A minibinder against a Lactobacillaceae acetyltransferase

The binder covered a surface of a Lactobacillaceae acetyltransferase built mostly from loops, where a tryptophan and several prolines lay beside a helix end, with basic residues around the edges.

Target sequence: MVDRLGVENAKKLQELLHQAYQGDEKLGIHFGATTVSYQGVIEHLKSTPTFAVKDEQQIIATVSVRLPWSNNPGPYALPHLGWVATNPAYQRQGKAKELIDWVIQEYVAKDLKAAAVSLGTALEHPWLRKTYQKLGFDEVETVRKFPDHQTVYLVKVLDEARYVKAKSIVSKNH

Starting binder, 63 residues: MYTEEEIKEGLRTAFKEGPPEGNKELNIKRIREFFATKGMFVDEEIFRRLYEEAFEEFKKLLQ

Backbone model:
């Protein structure tokens, strides 16, 4: 069952993010989620739709949707997935994939009615890129936003006709 | 075709999902582009006015 998280979940979410991203530090990749403060998680939950799968009181997987009109949007005018994490004890059980698929279909496509969704991952972490490609995301751009890695942006198209039409109209605005 | 009220209702829904923050002009531009992906194509001046009306309504609801 997918829950939408409020600020009352901030401490448990902080702990999950710190645990889940520790592996990236061993690879020399430093994400902000690895060291995010409690207050930083509170502010995120106030501004950013965040979804989770729980086992009793424990968050086992989470994903956030950064909105185009927020102070932390993605690179495109699309809903942007971020803070994707799985509890290490539940890895390789497909929990994050199931959650992401649910959020894309039930929230992004149905509630937001978006024609596409984006996310970013580290170029230096090829396993995550292949995972997202299996979920229907295509790589569209690679940029260096941080000194220690490059970011690959991926997009999953949910409604091709609306997406293509929107791009042709928007791209004509300088 | 969408009426101005339908466009404002879409803005009300969007603001409930996440309060608009940061640079106003960038937010208006990005959410108008987002509305295009929903099939809602709105002139820039009309969209700006509706955005500001909906945002004022949203701020009152926070009280």
């Amino acid at each position: 069952m997918v829950d939408r998280l409020g600020v009352e979940n901030a401490k448990k979410l902080q702990e999950l993010l710190h645990q889940a991203y520790q592996g990236d530090e061993k690879l020399g990749i430093h994400f902000g989620a690895t060291t995010v403060s409690y207050q930083g998680v509170i502010e995120h939950l106030k501004s950013t739709p965040t979804f989770a799968v729980k086992d009793e009181q424990q968050i086992i997987a989470t994903v956030s949707v950064r909105l185009p009109w927020s102070n932390n949007p993605g690179p495109y005018a699309l809903p942007h997935l971020g803070w994707v994490a799985t509890n290490p004890a539940y890895q390789r059980q497909g929990k994050a994939k199931e959650l992401i698929d649910w959020v894309i279909q039930e929230y992004v496509a149905k509630d937001l009615k978006a024609a596409a969704v984006s996310l970013g991952t580290a170029l230096e972490h090829p396993w995550l890129r292949k995972t997202y490609q299996k979920l229907g995301f295509d790589e569209v751009e690679t940029v260096r936003k941080f000194p220690d890695h490059q970011t690959v942006y991926l997009v999953k198209v949910l409604d091709e006709a609306r997406y293509v039409k929107a791009k042709s109209i928007v791209s004509k605005n300088h | 075709m969408y009426t101005e009220e339908e466009i404002k209702e879409g803005l009300r829904t969007a603001f409930k999902e996440g309060p608009p923050e940061g640079n106003k002009e960038l937010n208006i531009k990005r959410i108008r582009e987002f509305f295009a992906t929903k099939g809602m194509f709105v002139d820039e001046e009309i969209f700006r006015r509706l955005y500001e009306e909906a945002f004022e309504e949203f701020k009152k609801l926070l009280q």

Structures and outcomes alike were computed, not measured in an assay.

At the start, the binder's first helix placed Ala14 against target Trp69 and Glu17 against target Arg4 and Tyr107. Its second helix brought Asn27, Ile31 and Phe34 to the same tryptophan and ran on toward the target's C-terminal segment. Each variant was compared with the reference, the best design up to that point.

1. After Ala14 to Trp, the binder was predicted to hold the target more loosely than the reference did. The alanine had rested against target Trp69 and hydrogen-bonded to it through its own backbone. The variant could not be placed reliably, but an indole probably needed more room than this close approach allowed.

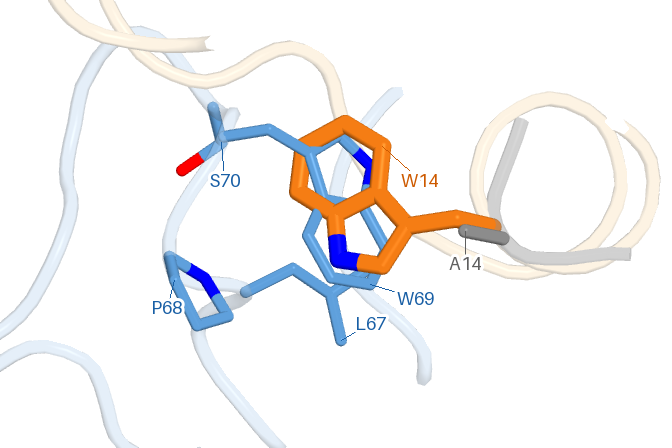
Binder Ala14 (gray) to Trp (orange), overlaid on the earlier design's pose, with target Leu67, Pro68, Trp69 and Ser70 in blue. Only one of the repeated predictions is pictured each time, with dashes for its possible hydrogen bonds; some don't hold up in repeat predictions, and the text doesn't count them.

2. Taken on its own, Glu17 to Lys was predicted to disfavor binding. The glutamate had formed a salt bridge with target Arg4, and had both hydrogen-bonded to and leaned on target Tyr107. No dependable pose emerged with lysine, which presumably replaced the attraction to the arginine with repulsion.

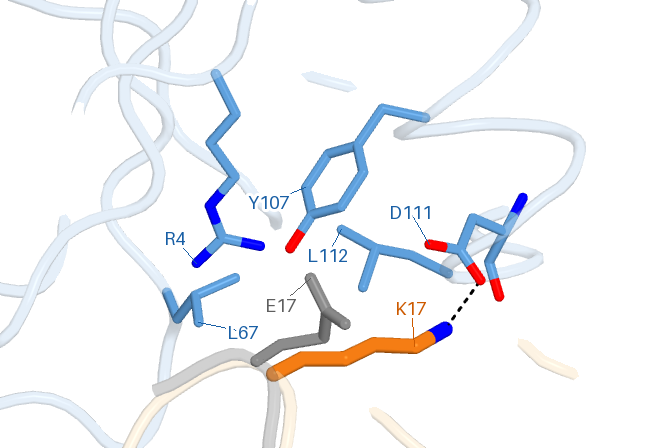
Binder Glu17 to Lys, with target Arg4, Tyr107 and Asp111.

3. For Phe34 to Arg, predicted affinity went sharply down. From the second helix, the ring had contacted target Pro68, Trp69, Pro79, Leu112 and Ala114. The variant had no trustworthy placement, and the likely difficulty was burying a charge among those nonpolar groups.

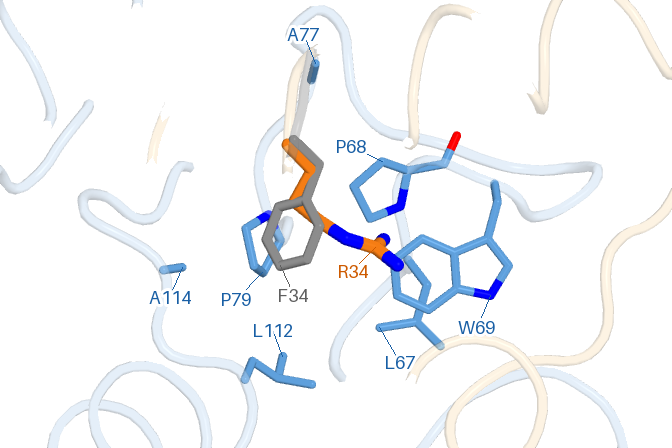
Binder Phe34 to Arg, overlaid on the earlier pose, with target Pro68, Trp69, Pro79 and Leu112.

4. Ala14 to Lys together with Phe41 to Tyr had a strongly unfavorable effect on computed binding. Ala14 had sat on target Trp69, while Phe41, in the loop after the second helix, had lain against target Lys165 and Ile169. The new contacts were uncertain. I suspected crowding at position 14 again, although the two substitutions could not be separated.

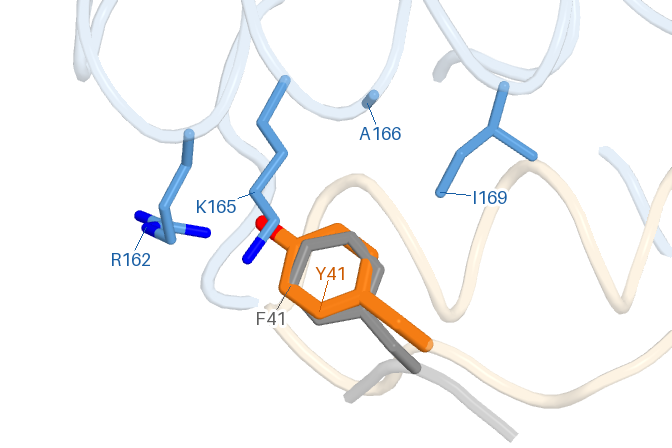
Binder Phe41 to Tyr, with target Arg162, Lys165 and Ile169.

5. With Glu21 to His and Phe34 to Val, the modelled binder appeared to bind less tightly. Glu21, in the loop between the first two helices, had hydrogen-bonded to target Asn71, and Phe34 had covered the nonpolar patch beside target Trp69. No reliable pose was found. A disturbed hydrogen bond, valine's shorter reach, or both could have been responsible.

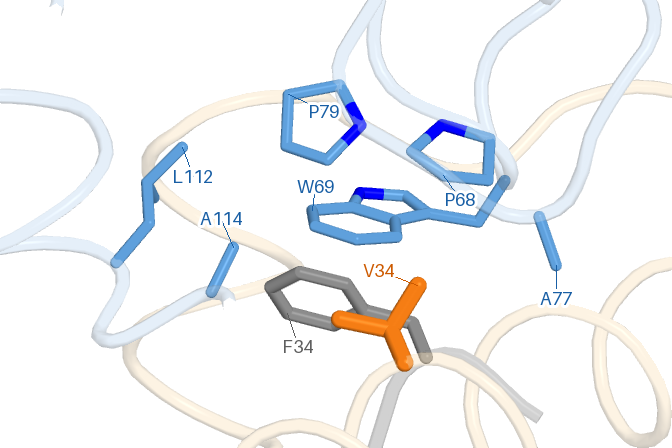
Binder Phe34 to Val, with target Pro68, Trp69 and Pro79.

6. Changing Glu17 to Thr left a much stronger predicted binder, which became the reference. Threonine replaced the salt bridge to target Arg4 with side-chain and backbone hydrogen bonds, and kept the hydrogen bond and packing with target Tyr107. Elsewhere, binder Arg30 gained a hydrogen bond to the backbone of target Ser70, and binder Thr37 settled onto target Ala77 and Leu78. Binder Ala14 and Asn27 lost their hydrogen bonds to target Trp69, and binder Glu21 its packing against target Asn71. The shorter polar side chain may have let the second helix seat better.

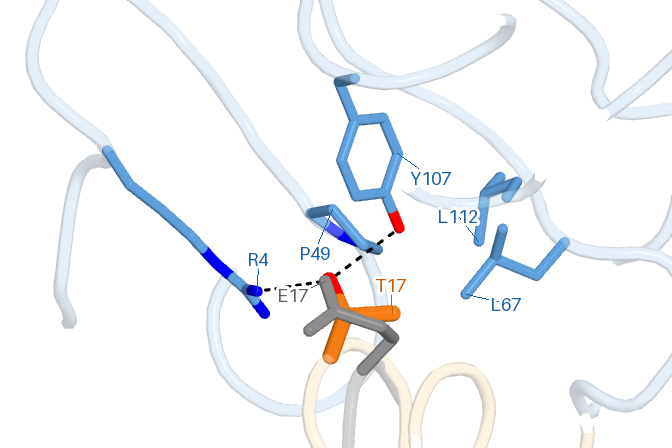
Binder Glu17 to Thr, with target Arg4, Tyr107 and Leu112.

7. After Ala36 to Glu, the binder was predicted to hold on more tightly than the reference, and the substitution was carried forward. On the second helix, the alanine had only grazed target Val164 and Ala166; the glutamate brushed Val164 and Lys167. Binder Lys38 also gained a hydrogen bond to the backbone of target Lys113. With so little direct contact, attraction between the carboxylate and the nearby target lysine was a plausible explanation.

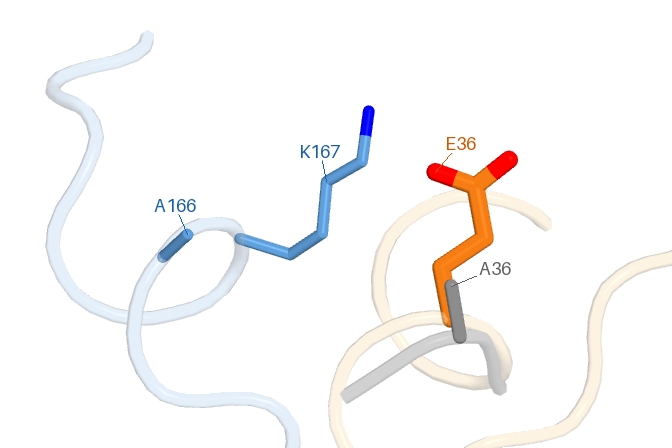
Binder Ala36 to Glu, with target Ala166 and Lys167.

8. By itself, Phe34 to Leu was predicted to disfavor binding strongly. The phenylalanine had lain against target Pro68, Trp69, Pro79 and Ala114, whereas the leucine variant found no convincing pose. Hydrophobicity alone was apparently insufficient, perhaps because a flat aromatic face fits prolines and tryptophan better than a branched chain does.

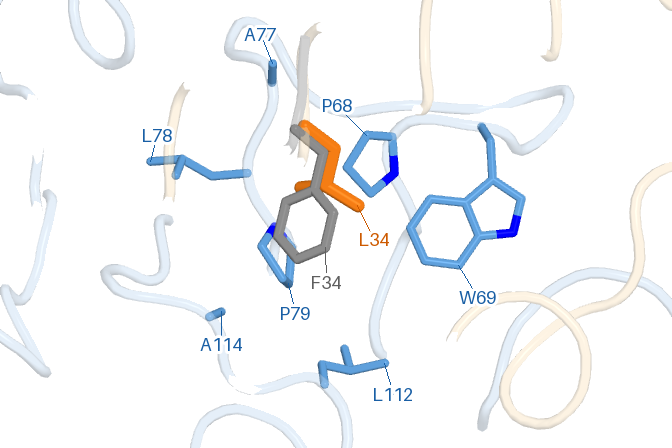
Binder Phe34 to Leu, overlaid on the earlier pose, with target Pro68, Trp69, Pro79 and Ala114.

9. For Tyr2 to Asp with Thr17 to Glu, predicted affinity went up, and this variant became the reference. Near the binder's N-terminus, Tyr2 had skimmed target Arg162, while Asp2 made no persistent contact. Glu17 recovered its salt bridge to target Arg4 and still engaged Tyr107. Binder Glu6 gained a salt bridge to target Arg162, and binder Ala14 and Asn27 regained their hydrogen bonds to target Trp69 as binder Gly18 lost its own. Since threonine had earlier beaten glutamate, the result probably depended on context, perhaps Asp2 or Glu36, but neither new substitution could be credited alone.

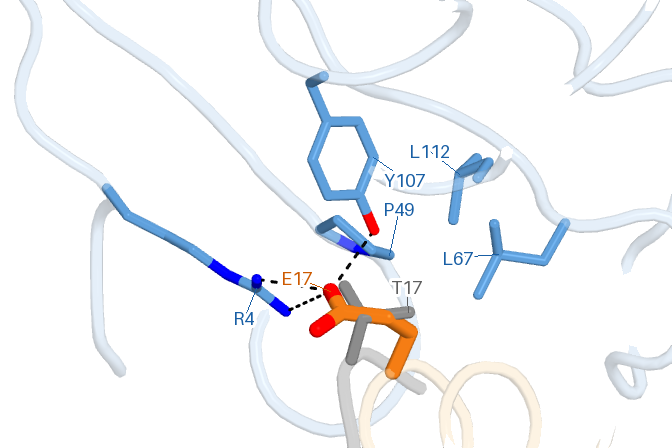
Binder Thr17 to Glu, with target Arg4, Tyr107 and Leu112.

10. Thr13 to Ile combined with Phe34 to Gln was highly unfavorable for computed binding. Thr13, on the first helix, had made only glancing contact with target Asp111 and Leu112. The variant could not be positioned with confidence. A polar amide replacing the ring beside target Trp69 seemed the likelier cause, though the isoleucine may have contributed.

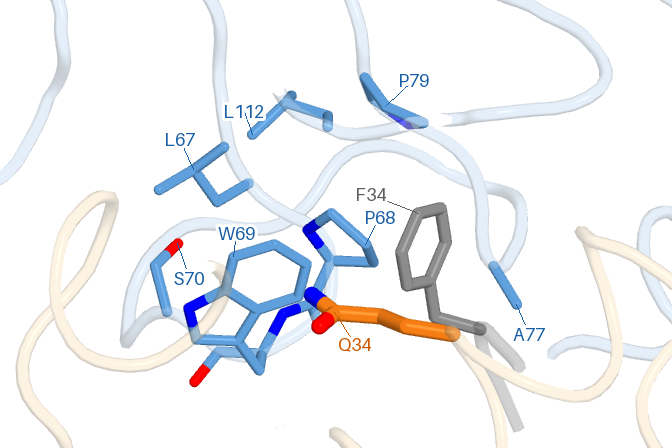
Binder Phe34 to Gln, overlaid on the earlier pose, with target Pro68, Trp69 and Pro79.

11. With Ala14 to Phe and Thr37 to Phe, the modelled binder appeared to bind far less tightly. Ala14 had been close against target Trp69. Thr37, late in the second helix, had nestled among target Ala77, Leu78, Lys167 and Ser168, with a main-chain hydrogen bond to Val164. No dependable pose resulted, and either new ring might have been too bulky for its site.

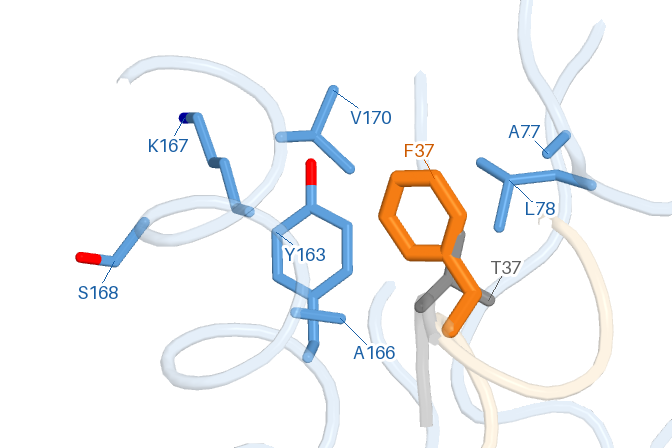
Binder Thr37 to Phe, with target Ala77, Leu78, Lys167 and Ser168.

12. Changing Thr13 to Tyr left a much weaker predicted binder. Tyrosine pressed against target Asp111 and Leu112, which threonine had hardly reached, but the pose shifted. Binder Phe41 gained contact with target Lys165, while binder Glu6 lost its salt bridge to target Arg162 and binder Arg30 lost its hold on target Trp69 and Ser70. The added local packing seemed to come at the expense of the wider interface.

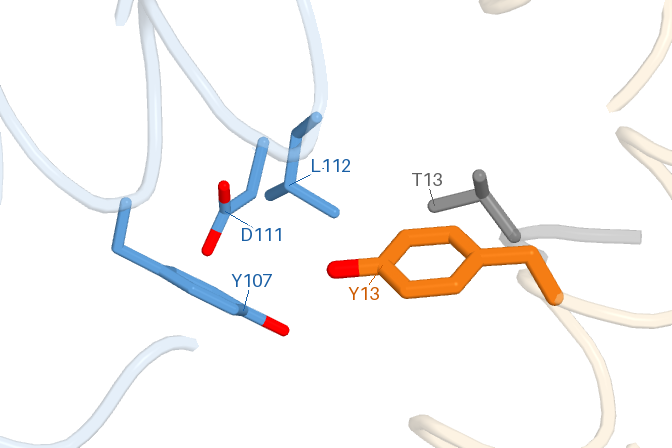
Binder Thr13 to Tyr, with target Tyr107, Asp111 and Leu112.

13. After Thr37 to Leu, the binder was predicted to hold on far more loosely than the reference. Leucine still touched target Ala77, Leu78 and Lys167, but lost Ser168 and the main-chain bond to Val164. Binder Glu6, Asn27 and Glu36 also lost interactions with target Arg162, Trp69 and Lys167, respectively. New contacts from binder Gly18, Lys38 and Phe41 evidently did not compensate, suggesting that the larger side chain upset a close fit.

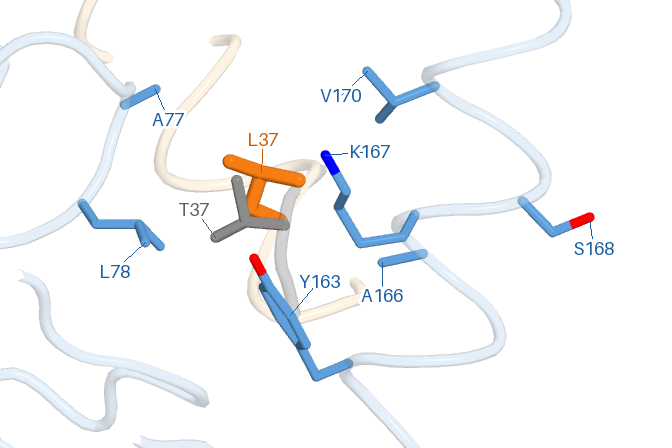
Binder Thr37 to Leu, with target Ala77, Leu78, Lys167 and Ser168.

14. Taken alone, Phe34 to Asp was predicted to disfavor binding heavily. No reliable pose replaced the one in which the ring had met target Pro68, Trp69, Pro79 and Ala114. A short carboxylate would probably cover little of this patch and be costly to strip of water.

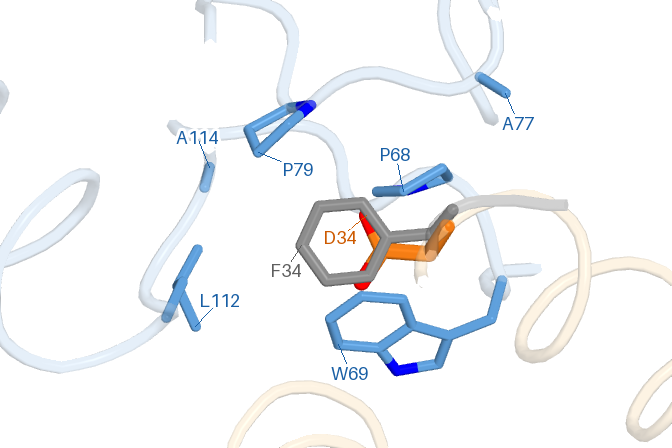
Binder Phe34 to Asp, overlaid on the earlier pose, with target Pro68, Trp69, Pro79 and Ala114.

15. For Glu17 to Val, predicted affinity fell steeply. Valine lay against target Leu112 and bonded to Tyr107 through its backbone, but the salt bridge to Arg4 and the side-chain hydrogen bond to Tyr107 were gone. A backbone hydrogen bond to target Trp69 passed from binder Ala14 to Gly18, and binder Glu36 and Thr37 lost packing against target Lys167. Valine resembles threonine in shape, so their contrasting results pointed to a need for a side-chain oxygen, although the backgrounds differed.

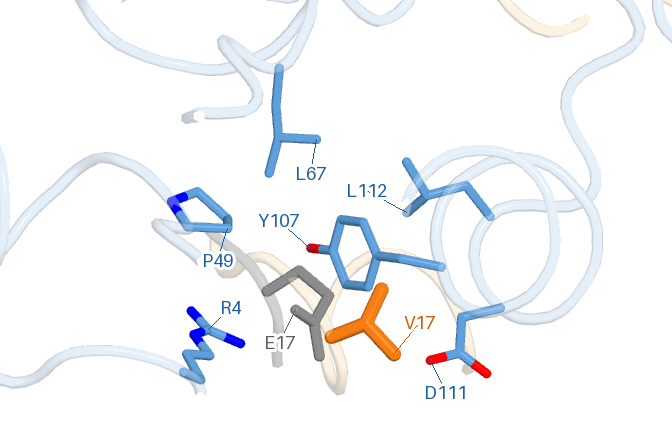
Binder Glu17 to Val, with target Arg4, Tyr107 and Leu112.

16. Thr37 to Ser had a strongly unfavorable effect on computed binding. The binder adopted a different pose, with serine against target Ile169 instead of Ala77, Leu78, Lys167 and Ser168, and without the main-chain bond to Val164. Because serine retains the hydroxyl, threonine's methyl group had probably helped to seat this end of the helix.

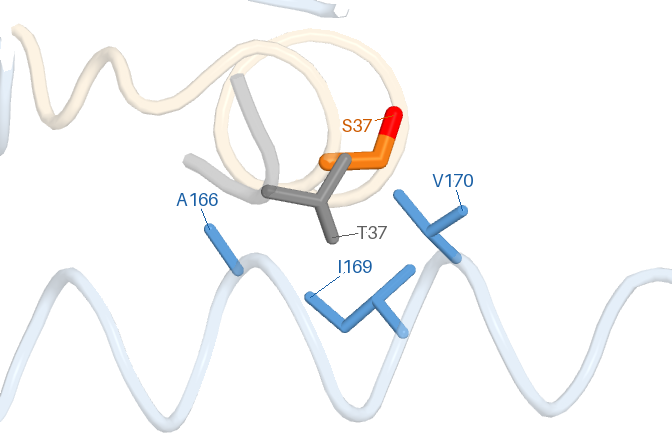
Binder Thr37 to Ser, with the old binder overlaid on the new pose, beside target Ala166, Ile169 and Val170.

The best design overall was variant 9, which had a confidently modelled interface and was predicted to bind far better than the start. Because position 17 had returned to glutamate, it differed from the start only by Tyr2 to Asp and Ala36 to Glu.

Final binder: MDTEEEIKEGLRTAFKEGPPEGNKELNIKRIREFFETKGMFVDEEIFRRLYEEAFEEFKKLLQ

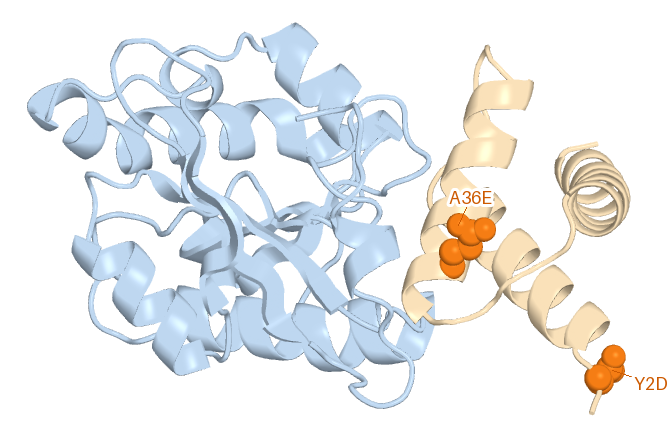
The final complex, with the target pale blue, the binder pale orange, and binder Asp2 and Glu36 as orange spheres.

The predictions favored a binder fitted closely around target Trp69, with an aromatic Phe34 on the neighboring prolines, a small Ala14, and support from Asn27, Arg30 and Ile31. At binder position 17 they favored an oxygen-bearing side chain able to engage target Arg4 and Tyr107, glutamate or threonine depending on context. At position 37 they preferred threonine to both leucine and serine. Acidic residues suited the basic edge, where binder Glu6 and Glu36 ended in salt bridges with target Arg162 and Lys167. The changes to avoid, by these predictions, were loss of the ring at binder position 34, lysine or valine at 17, a change of size at 37, and added bulk at 13 or 14.